Nanobody variants against SufT

An aspartate, set on a strand between a tyrosine and a valine, placed a negative charge among the hydrophobic side chains of this site. It belonged to the target, the bacterial Fe-S protein maturation auxiliary factor SufT.

Target sequence: MTPDEKHALEESIINSLKTVYDPEIPVDVYELGLIYDVVIHDDASVYIKMTLTSPACPVAGTLPGEVEQKAAGVQGVKSAKVELTFEPPWDRTMMSEAAQLELGFM

Starting nanobody: QLQLVESGGGLVQAGGSMRLSCAASGSIIVSNMGWHRQAPGKQRELVAAIGNIVTYYDDSVKGRFTISRDNTKNTVYLQMNSLKVEDTAVYYCARESGFLDEPDYWGQGTQVTVSS

Backbone model:
Amino acid sequence: MTPDEKHALEESIINSLKTVYDPEIPVDVYELGLIYDVVIHDDASVYIKMTLTSPACPVAGTLPGEVEQKAAGVQGVKSAKVELTFEPPWDRTMMSEAAQLELGFM
Amino acid sequence: QLQLVESGGGLVQAGGSMRLSCAASGSIIVSNMGWHRQAPGKQRELVAAIGNIVTYYDDSVKGRFTISRDNTKNTVYLQMNSLKVEDTAVYYCARESGFLDEPDYWGQGTQVTVSS
Repeated sequence: MTPDEKHALEESIINSLKTVYDPEIPVDVYELGLIYDVVIHDDASVYIKMTLTSPACPVAGTLPGEVEQKAAGVQGVKSAKVELTFEPPWDRTMMSEAAQLELGFM
Repeated sequence: QLQLVESGGGLVQAGGSMRLSCAASGSIIVSNMGWHRQAPGKQRELVAAIGNIVTYYDDSVKGRFTISRDNTKNTVYLQMNSLKVEDTAVYYCARESGFLDEPDYWGQGTQVTVSS
């Protein structure tokens, strides 16, 4: 895949992830800043690095699976895998400006 | 081979502002980019990183520095405000092998000197 083709597929994956919400914060996982990286390989396999708002988050067992399923369902994706990481720890400055404003951090 | 060339460094008084630029010789549209710095006698440290999705700032610069990118110009910027003497360092542009992972390409660096 070319860089432009990977960028287009990345945008499609991101749009799909905007439909996945944190059950405690009324913001999707993308706007919340939980998606650290989306890596698209030449064979259209996808690797996603993500976090949670805290390591003790009650959705640690389910939210990564929802992200993986949504990414894998995007047309053109061969496979998707999610890695959960807490490095760096998430903080509220990782949210989009729109999400920060909506939640009252700006 | 990707080449990174920093510019915009120099001498500035404490409390002042400075904008660094990093020109890349090729497309950075799918790249994670970072600014690192090395003060005299210290190890090189990550200052800020920008991917297509998220940004990261070291705690020492949060609220004062802003990383940005212009993919059409293949350029990364570091806007530095409220500069302190401890911000004095050589600043390096880098391409990260993944977000916050080890860099695989480095610029030559640009000196930033903050005088009291």

All structures and binding outcomes here were computed, with no measurements behind them. Each step edited the best design so far, called the template. Numbering ran sequentially along each chain and followed no antibody scheme.

Step 1. Tyrosine went in place of Thr55 in the binder's CDR2, whose contacts were unknown because the starting design could not be placed reliably on SufT. The predicted association was disfavored relative to the template. The variant's placement was uncertain too, leaving no structural explanation.

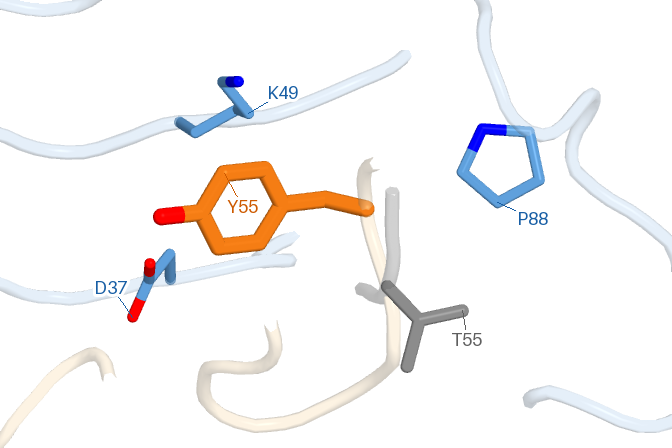
Tyrosine in place of Thr55, with the old side chain in gray, the new in orange, and target Asp37, Lys49 and Pro88 in blue. In every panel, a dashed line is a polar contact in that particular model; the text follows the consensus of the predictions, so the two can differ.

Step 2. Arginine in place of Gly98 and tyrosine in place of Phe99 came together in CDR3, where the original contacts were also unknown. The pair hurt predicted binding. No dependable arrangement emerged, and the loss could not be assigned to either edit.

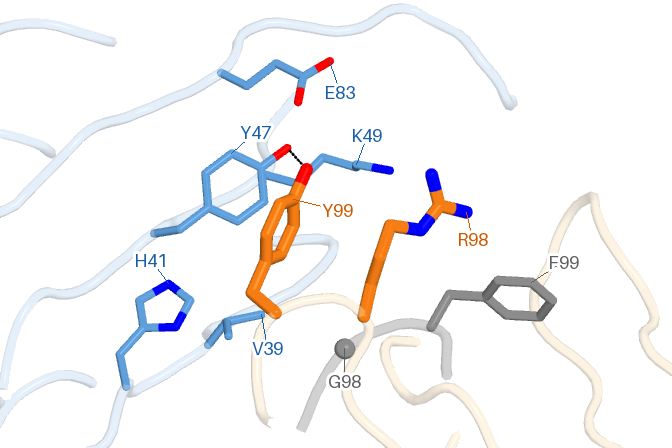
Arginine in place of Gly98 and tyrosine in place of Phe99, with target Val39, Tyr47 and Lys49.

Step 3. Glutamate went in place of Ser97, another CDR3 residue without established partners. The modelled grip was far tighter than before, and this variant became the template. The complex now had a credible geometry, but Glu97 only grazed target Asp37, Val39 and His41. Such light contact did not explain so large a gain; an effect on the loop's conformation was one possibility.

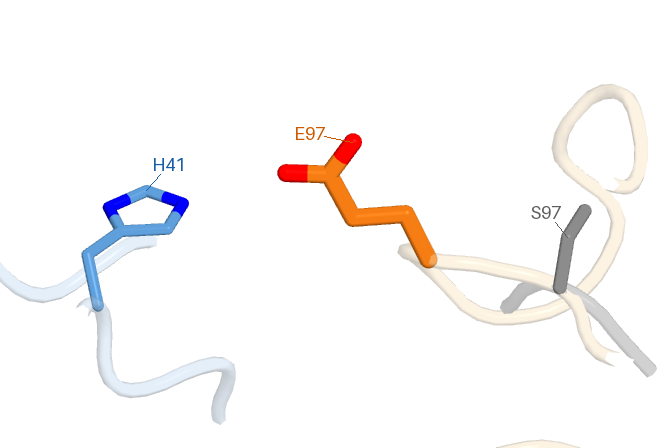
Glutamate in place of Ser97, with target His41.

Step 4. Histidine went in place of Ile53, a CDR2 residue that nestled against target Tyr30, Ile35, Tyr36 and Asp37. With this edit included, the binder was expected to fall far short of the template. It lost its defined placement, probably because a flat, polar ring was ill suited to this largely hydrophobic patch.

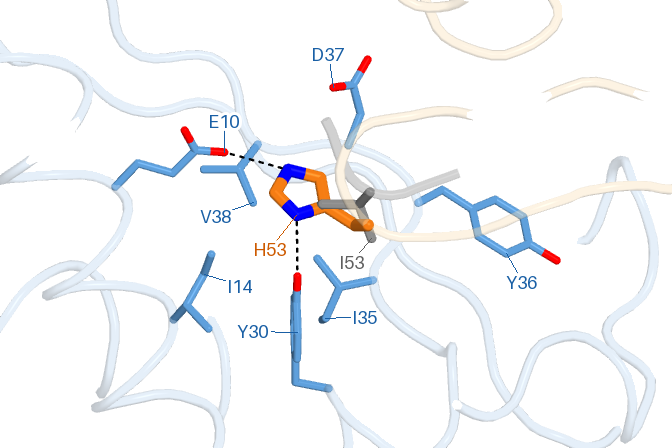
Histidine in place of Ile53, with target Ile14, Tyr30, Ile35 and Tyr36.

Step 5. Asparagine in place of Tyr56 removed a CDR2 ring that lay against Pro88 in a target loop. The predicted association was on par with the template, which was retained. Asn56 still met Pro88, and binder Ile53 picked up a contact with target Ile14. A large aromatic side chain therefore seemed dispensable at position 56.

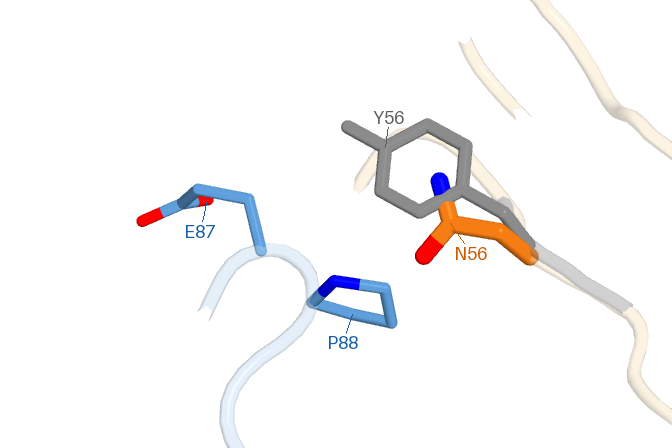
Asparagine in place of Tyr56, with target Glu87 and Pro88.

Step 6. Glutamine in place of Glu97 neutralized the side chain that skimmed target Asp37, Val39 and His41. The edit hurt computed binding. Gln97 kept only a faint touch on Val39. Since the side chains were nearly the same size, the negative charge appeared useful, although no salt bridge accounted for it.

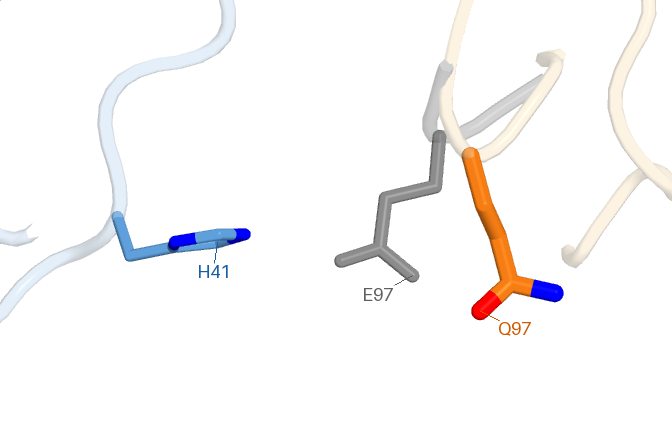
Glutamine in place of Glu97, with target His41.

Step 7. Leucine went in place of Ile53, which rested on target Tyr30 and Ile35 through Asp37, and glutamine in place of Tyr56, which rested on target Pro88. The predicted grip was looser than before. Gln56 stayed on the proline, while Leu53 held Ile35 through Asp37 but lost Tyr30. Leucine's different branching may have fitted less well, though neither edit was tested alone.

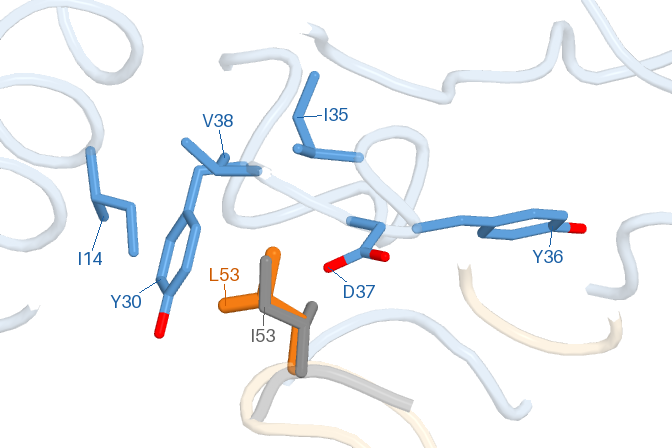
Leucine in place of Ile53, with target Tyr30, Ile35, Tyr36 and Asp37.

Step 8. Arginine in place of Gly98 was tried by itself, where the glycine had just brushed target Asp37 and Val39. With it included, the binder was expected to outbind the template, and the edit was carried forward. Arg98 lay against Tyr47 on a target strand, plausibly adding surface that glycine could not reach. Step 2 had combined this arginine with Tyr99 and Ser97, so its value seemed to depend on its neighbors.

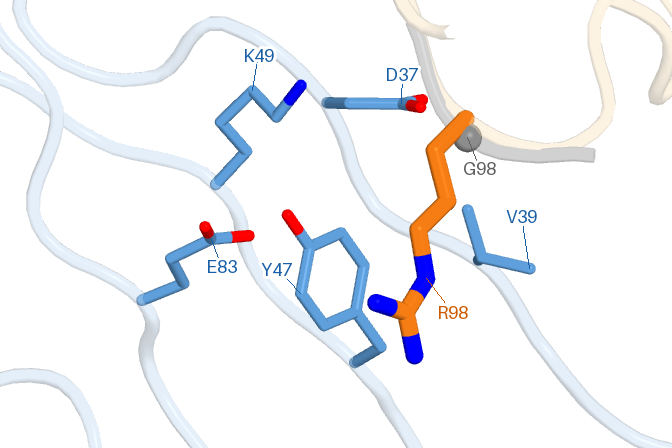
Arginine in place of Gly98, with target Asp37, Val39, Tyr47 and Glu83.

Step 9. Serine in place of Asn32 shortened a CDR1 side chain that hydrogen-bonded to target Asp37. For this binder, the modelled association was less favorable than the template's. Ser32 made only glancing contact with the aspartate, apparently too short to maintain the bond.

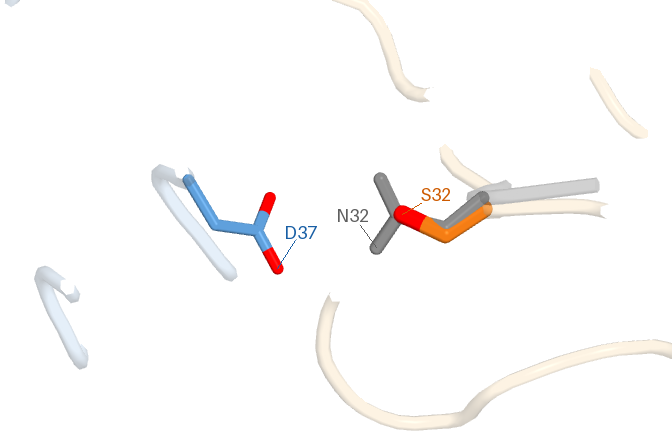
Serine in place of Asn32, with target Asp37.

Step 10. Histidine went in place of Ile29, which sat in CDR1 against Pro3 and His7 of the target's first helix. It hurt predicted binding badly. His29 found no lasting partner, binder Ser27 lost target Pro3, and binder Val30 lost target Lys6 and His7. The isoleucine seemed to seat this whole stretch of CDR1 on the helix.

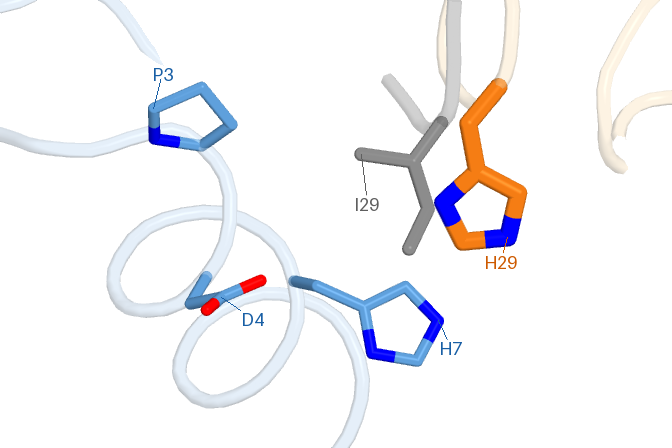
Histidine in place of Ile29, with target Pro3, Asp4 and His7.

Step 11. Tryptophan in place of Ile29 brought a larger ring to the same spot against target Pro3 and His7. The computed grip was much looser than the template's. Trp29 leaned on His7 and hydrogen-bonded to it, but no longer met Pro3. Together with step 10, this suggested that a compact aliphatic shape mattered more here than an added hydrogen bond.

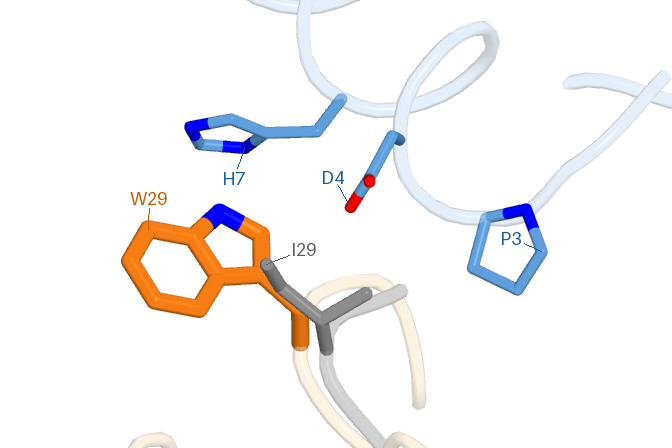
Tryptophan in place of Ile29, with target Pro3, Asp4 and His7.

Step 12. Glutamate went in place of Leu100, the CDR3 residue lying on target Pro88. Carrying it, the binder was predicted to underperform the template by a wide margin. No trustworthy complex remained. A carboxylate was probably a poor cover for the nonpolar proline ring, and neighboring target Glu87 may have repelled it.

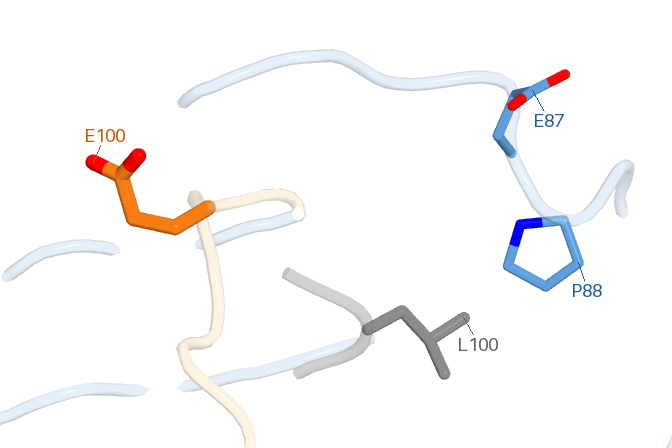
Glutamate in place of Leu100, overlaid on the template's pose, with target Glu87 and Pro88.

Step 13. Glutamine in place of Asn32 lengthened the side chain whose amide bonded to target Asp37. The predicted association was strongly disfavored relative to the template. Gln32 still made the hydrogen bond and also pressed against Asp37, so the contacts did not explain the loss. With serine also worse, asparagine's length seemed to match the available space.

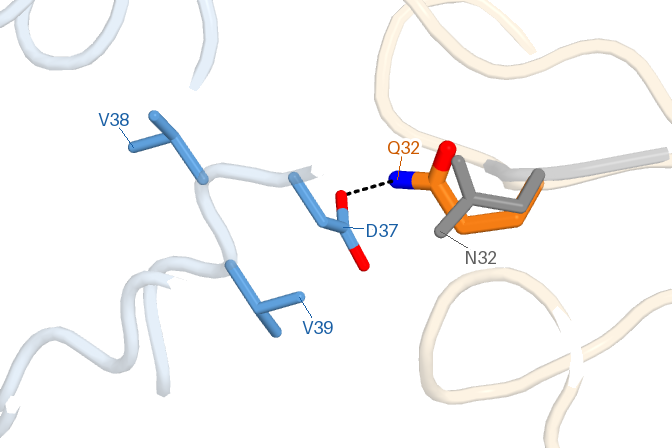
Glutamine in place of Asn32, with target Asp37, Val38 and Val39.

Step 14. Tryptophan went in place of Arg98, the partner of target Tyr47. This severely hurt modelled binding. The nanobody could no longer be positioned with confidence. Although aromatic rings often pair well, the rigid indole may have lacked the flexibility or charge that suited arginine here.

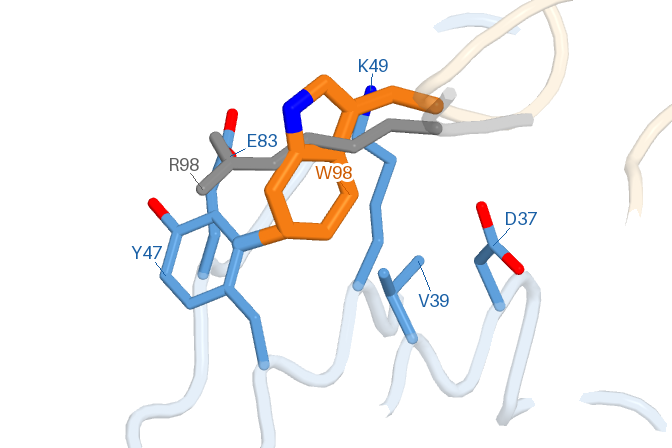
Tryptophan in place of Arg98, with target Val39, Tyr47 and Glu83.

Step 15. Histidine went in place of Tyr56, and isoleucine in place of Phe99. The tyrosine had touched target Pro88, while the phenylalanine lay on target Asp37 and made backbone hydrogen bonds with Asp37 and Lys49. The predicted grip was tighter than before, and both edits entered the template. His56 remained on Pro88, and Ile99 preserved the phenylalanine's interactions while adding target Tyr36. A beta-branched residue may have suited this backbone pairing with the target's strands, but the gain could be credited only to the pair.

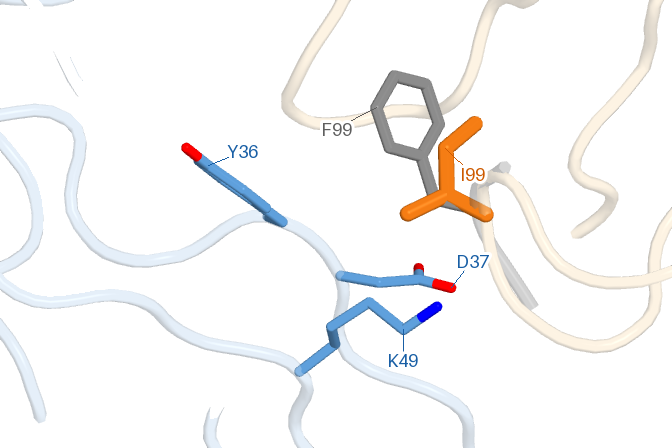
Isoleucine in place of Phe99, with target Tyr36, Asp37 and Lys49.

Step 16. Arginine went in place of Ile53, which by now contacted target Ile14, Tyr30 and Ile35 through Val38. With this edit present, the binder was expected to trail far behind the template. Arg53 formed a salt bridge with target Glu10 and kept Ile14 and Tyr30, but gave up Ile35 through Val38. The charge pair apparently could not repay the lost packing.

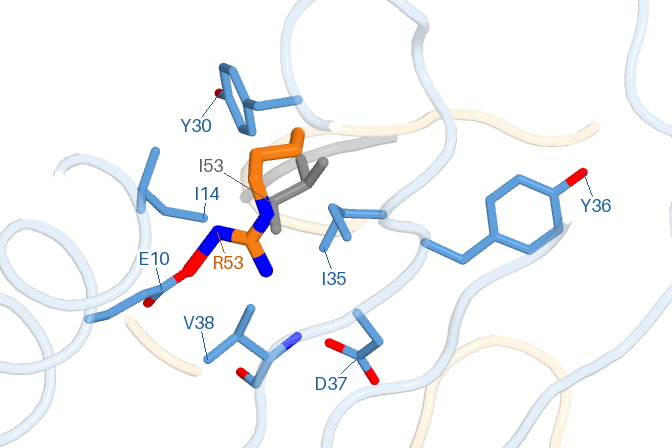
Arginine in place of Ile53, with target Glu10, Ile14, Tyr30 and Ile35 through Val38.

Step 17. Isoleucine in place of Arg98 put a short hydrophobic branch where arginine had reached target Tyr47. The computed association was heavily disfavored against the template. The binding geometry became uncertain, suggesting, as tryptophan had, that hydrophobic surface alone was insufficient at this position.

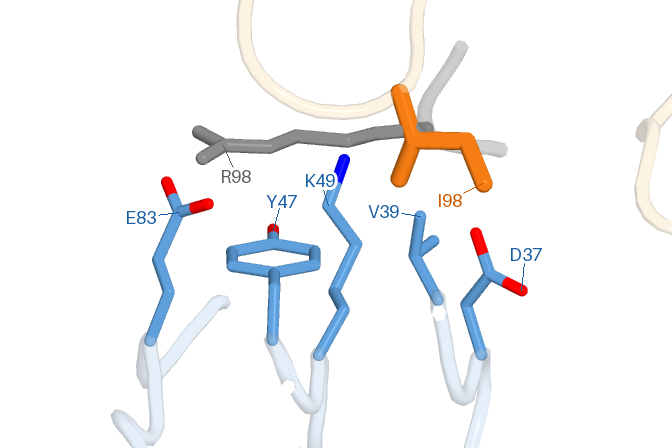
Isoleucine in place of Arg98, overlaid on the template's pose, with target Val39, Tyr47 and Glu83.

Step 18. Aspartate in place of Arg98 reversed the charge beside target Tyr47. It greatly hurt predicted binding, and no reliable placement was found. Repulsion from target Asp37 or Glu83 may have contributed, but the neutral replacements had also fared poorly, so losing arginine's reach and positive charge was the more general explanation.

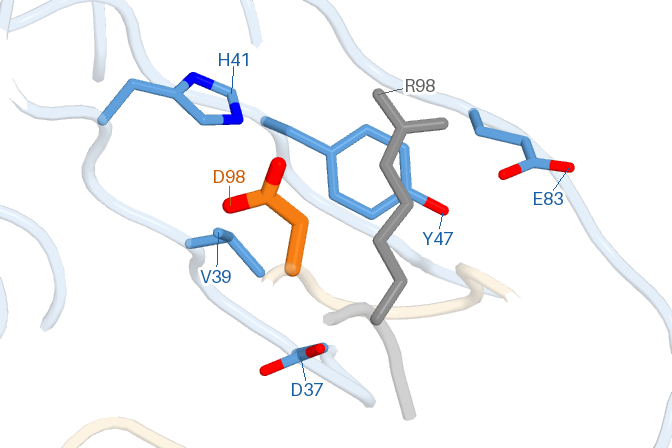
Aspartate in place of Arg98, overlaid on the template's pose, with target Asp37, Tyr47 and Glu83.

Step 19. Tyrosine went in place of binder Val30, which lay against target Pro3, Lys6 and His7, and tryptophan in place of Glu97, which lightly touched target Asp37, Val39 and His41. The modelled grip was far looser than before. The variant had no well-defined position on SufT. Either large ring could have crowded the interface, and the lost charge might also have mattered; these effects were not separated.

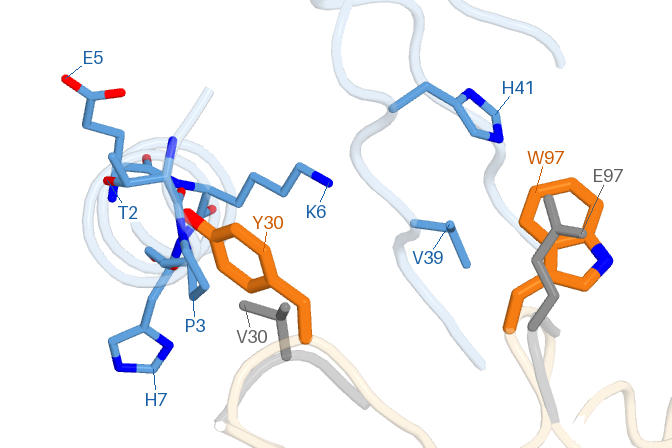
Tyrosine in place of Val30 and tryptophan in place of Glu97, overlaid on the template's pose, with target Pro3, Lys6, His7, Val39 and His41.

The best design overall was the template from step 15, predicted to bind far better than the start and with a confidently modelled interface. It carried histidine in place of Tyr56, glutamate in place of Ser97, arginine in place of Gly98 and isoleucine in place of Phe99.

Final nanobody: QLQLVESGGGLVQAGGSMRLSCAASGSIIVSNMGWHRQAPGKQRELVAAIGNIVTHYDDSVKGRFTISRDNTKNTVYLQMNSLKVEDTAVYYCAREERILDEPDYWGQGTQVTVSS

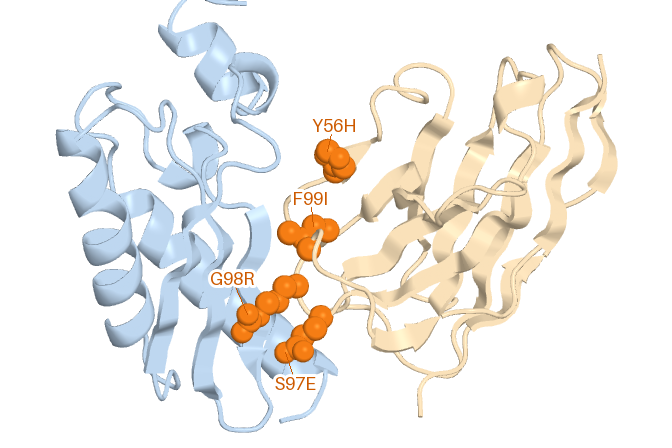
The whole final complex, with SufT in pale blue, the nanobody in pale orange, and side chains that differ from the start as orange spheres.

The predictions favored a binder that met SufT's nonpolar patches with aliphatic side chains. Binder Ile53 covered target Ile14, Tyr30 and Ile35 through Val38, flanked by Val54 on target Tyr36 and Asn52 hydrogen-bonded to target Glu10. Binder Ile29, with Ser27 and Val30, held the first helix. Binder Leu100 shared target Pro88 with position 56, where several kinds of side chain kept the contact.

Along the target's strands, the models preferred asparagine at binder position 32 for its bond to target Asp37, and a long, positive arginine at 98 against target Tyr47. Glutamate was favored at 97 despite its sparse contacts. Binder Ile99 made backbone hydrogen bonds with target Asp37 and Lys49, and binder Asp101 formed a salt bridge with that lysine, though it sat near the like charge of target Glu83.

The predictions argued against rings at binder position 29, histidine or arginine at 53, an acid at 100, a shorter or longer side chain at 32, and hydrophobic or acidic replacements at 98. At positions 29 and 53, they favored keeping a close nonpolar fit over trading it for a new hydrogen bond or salt bridge.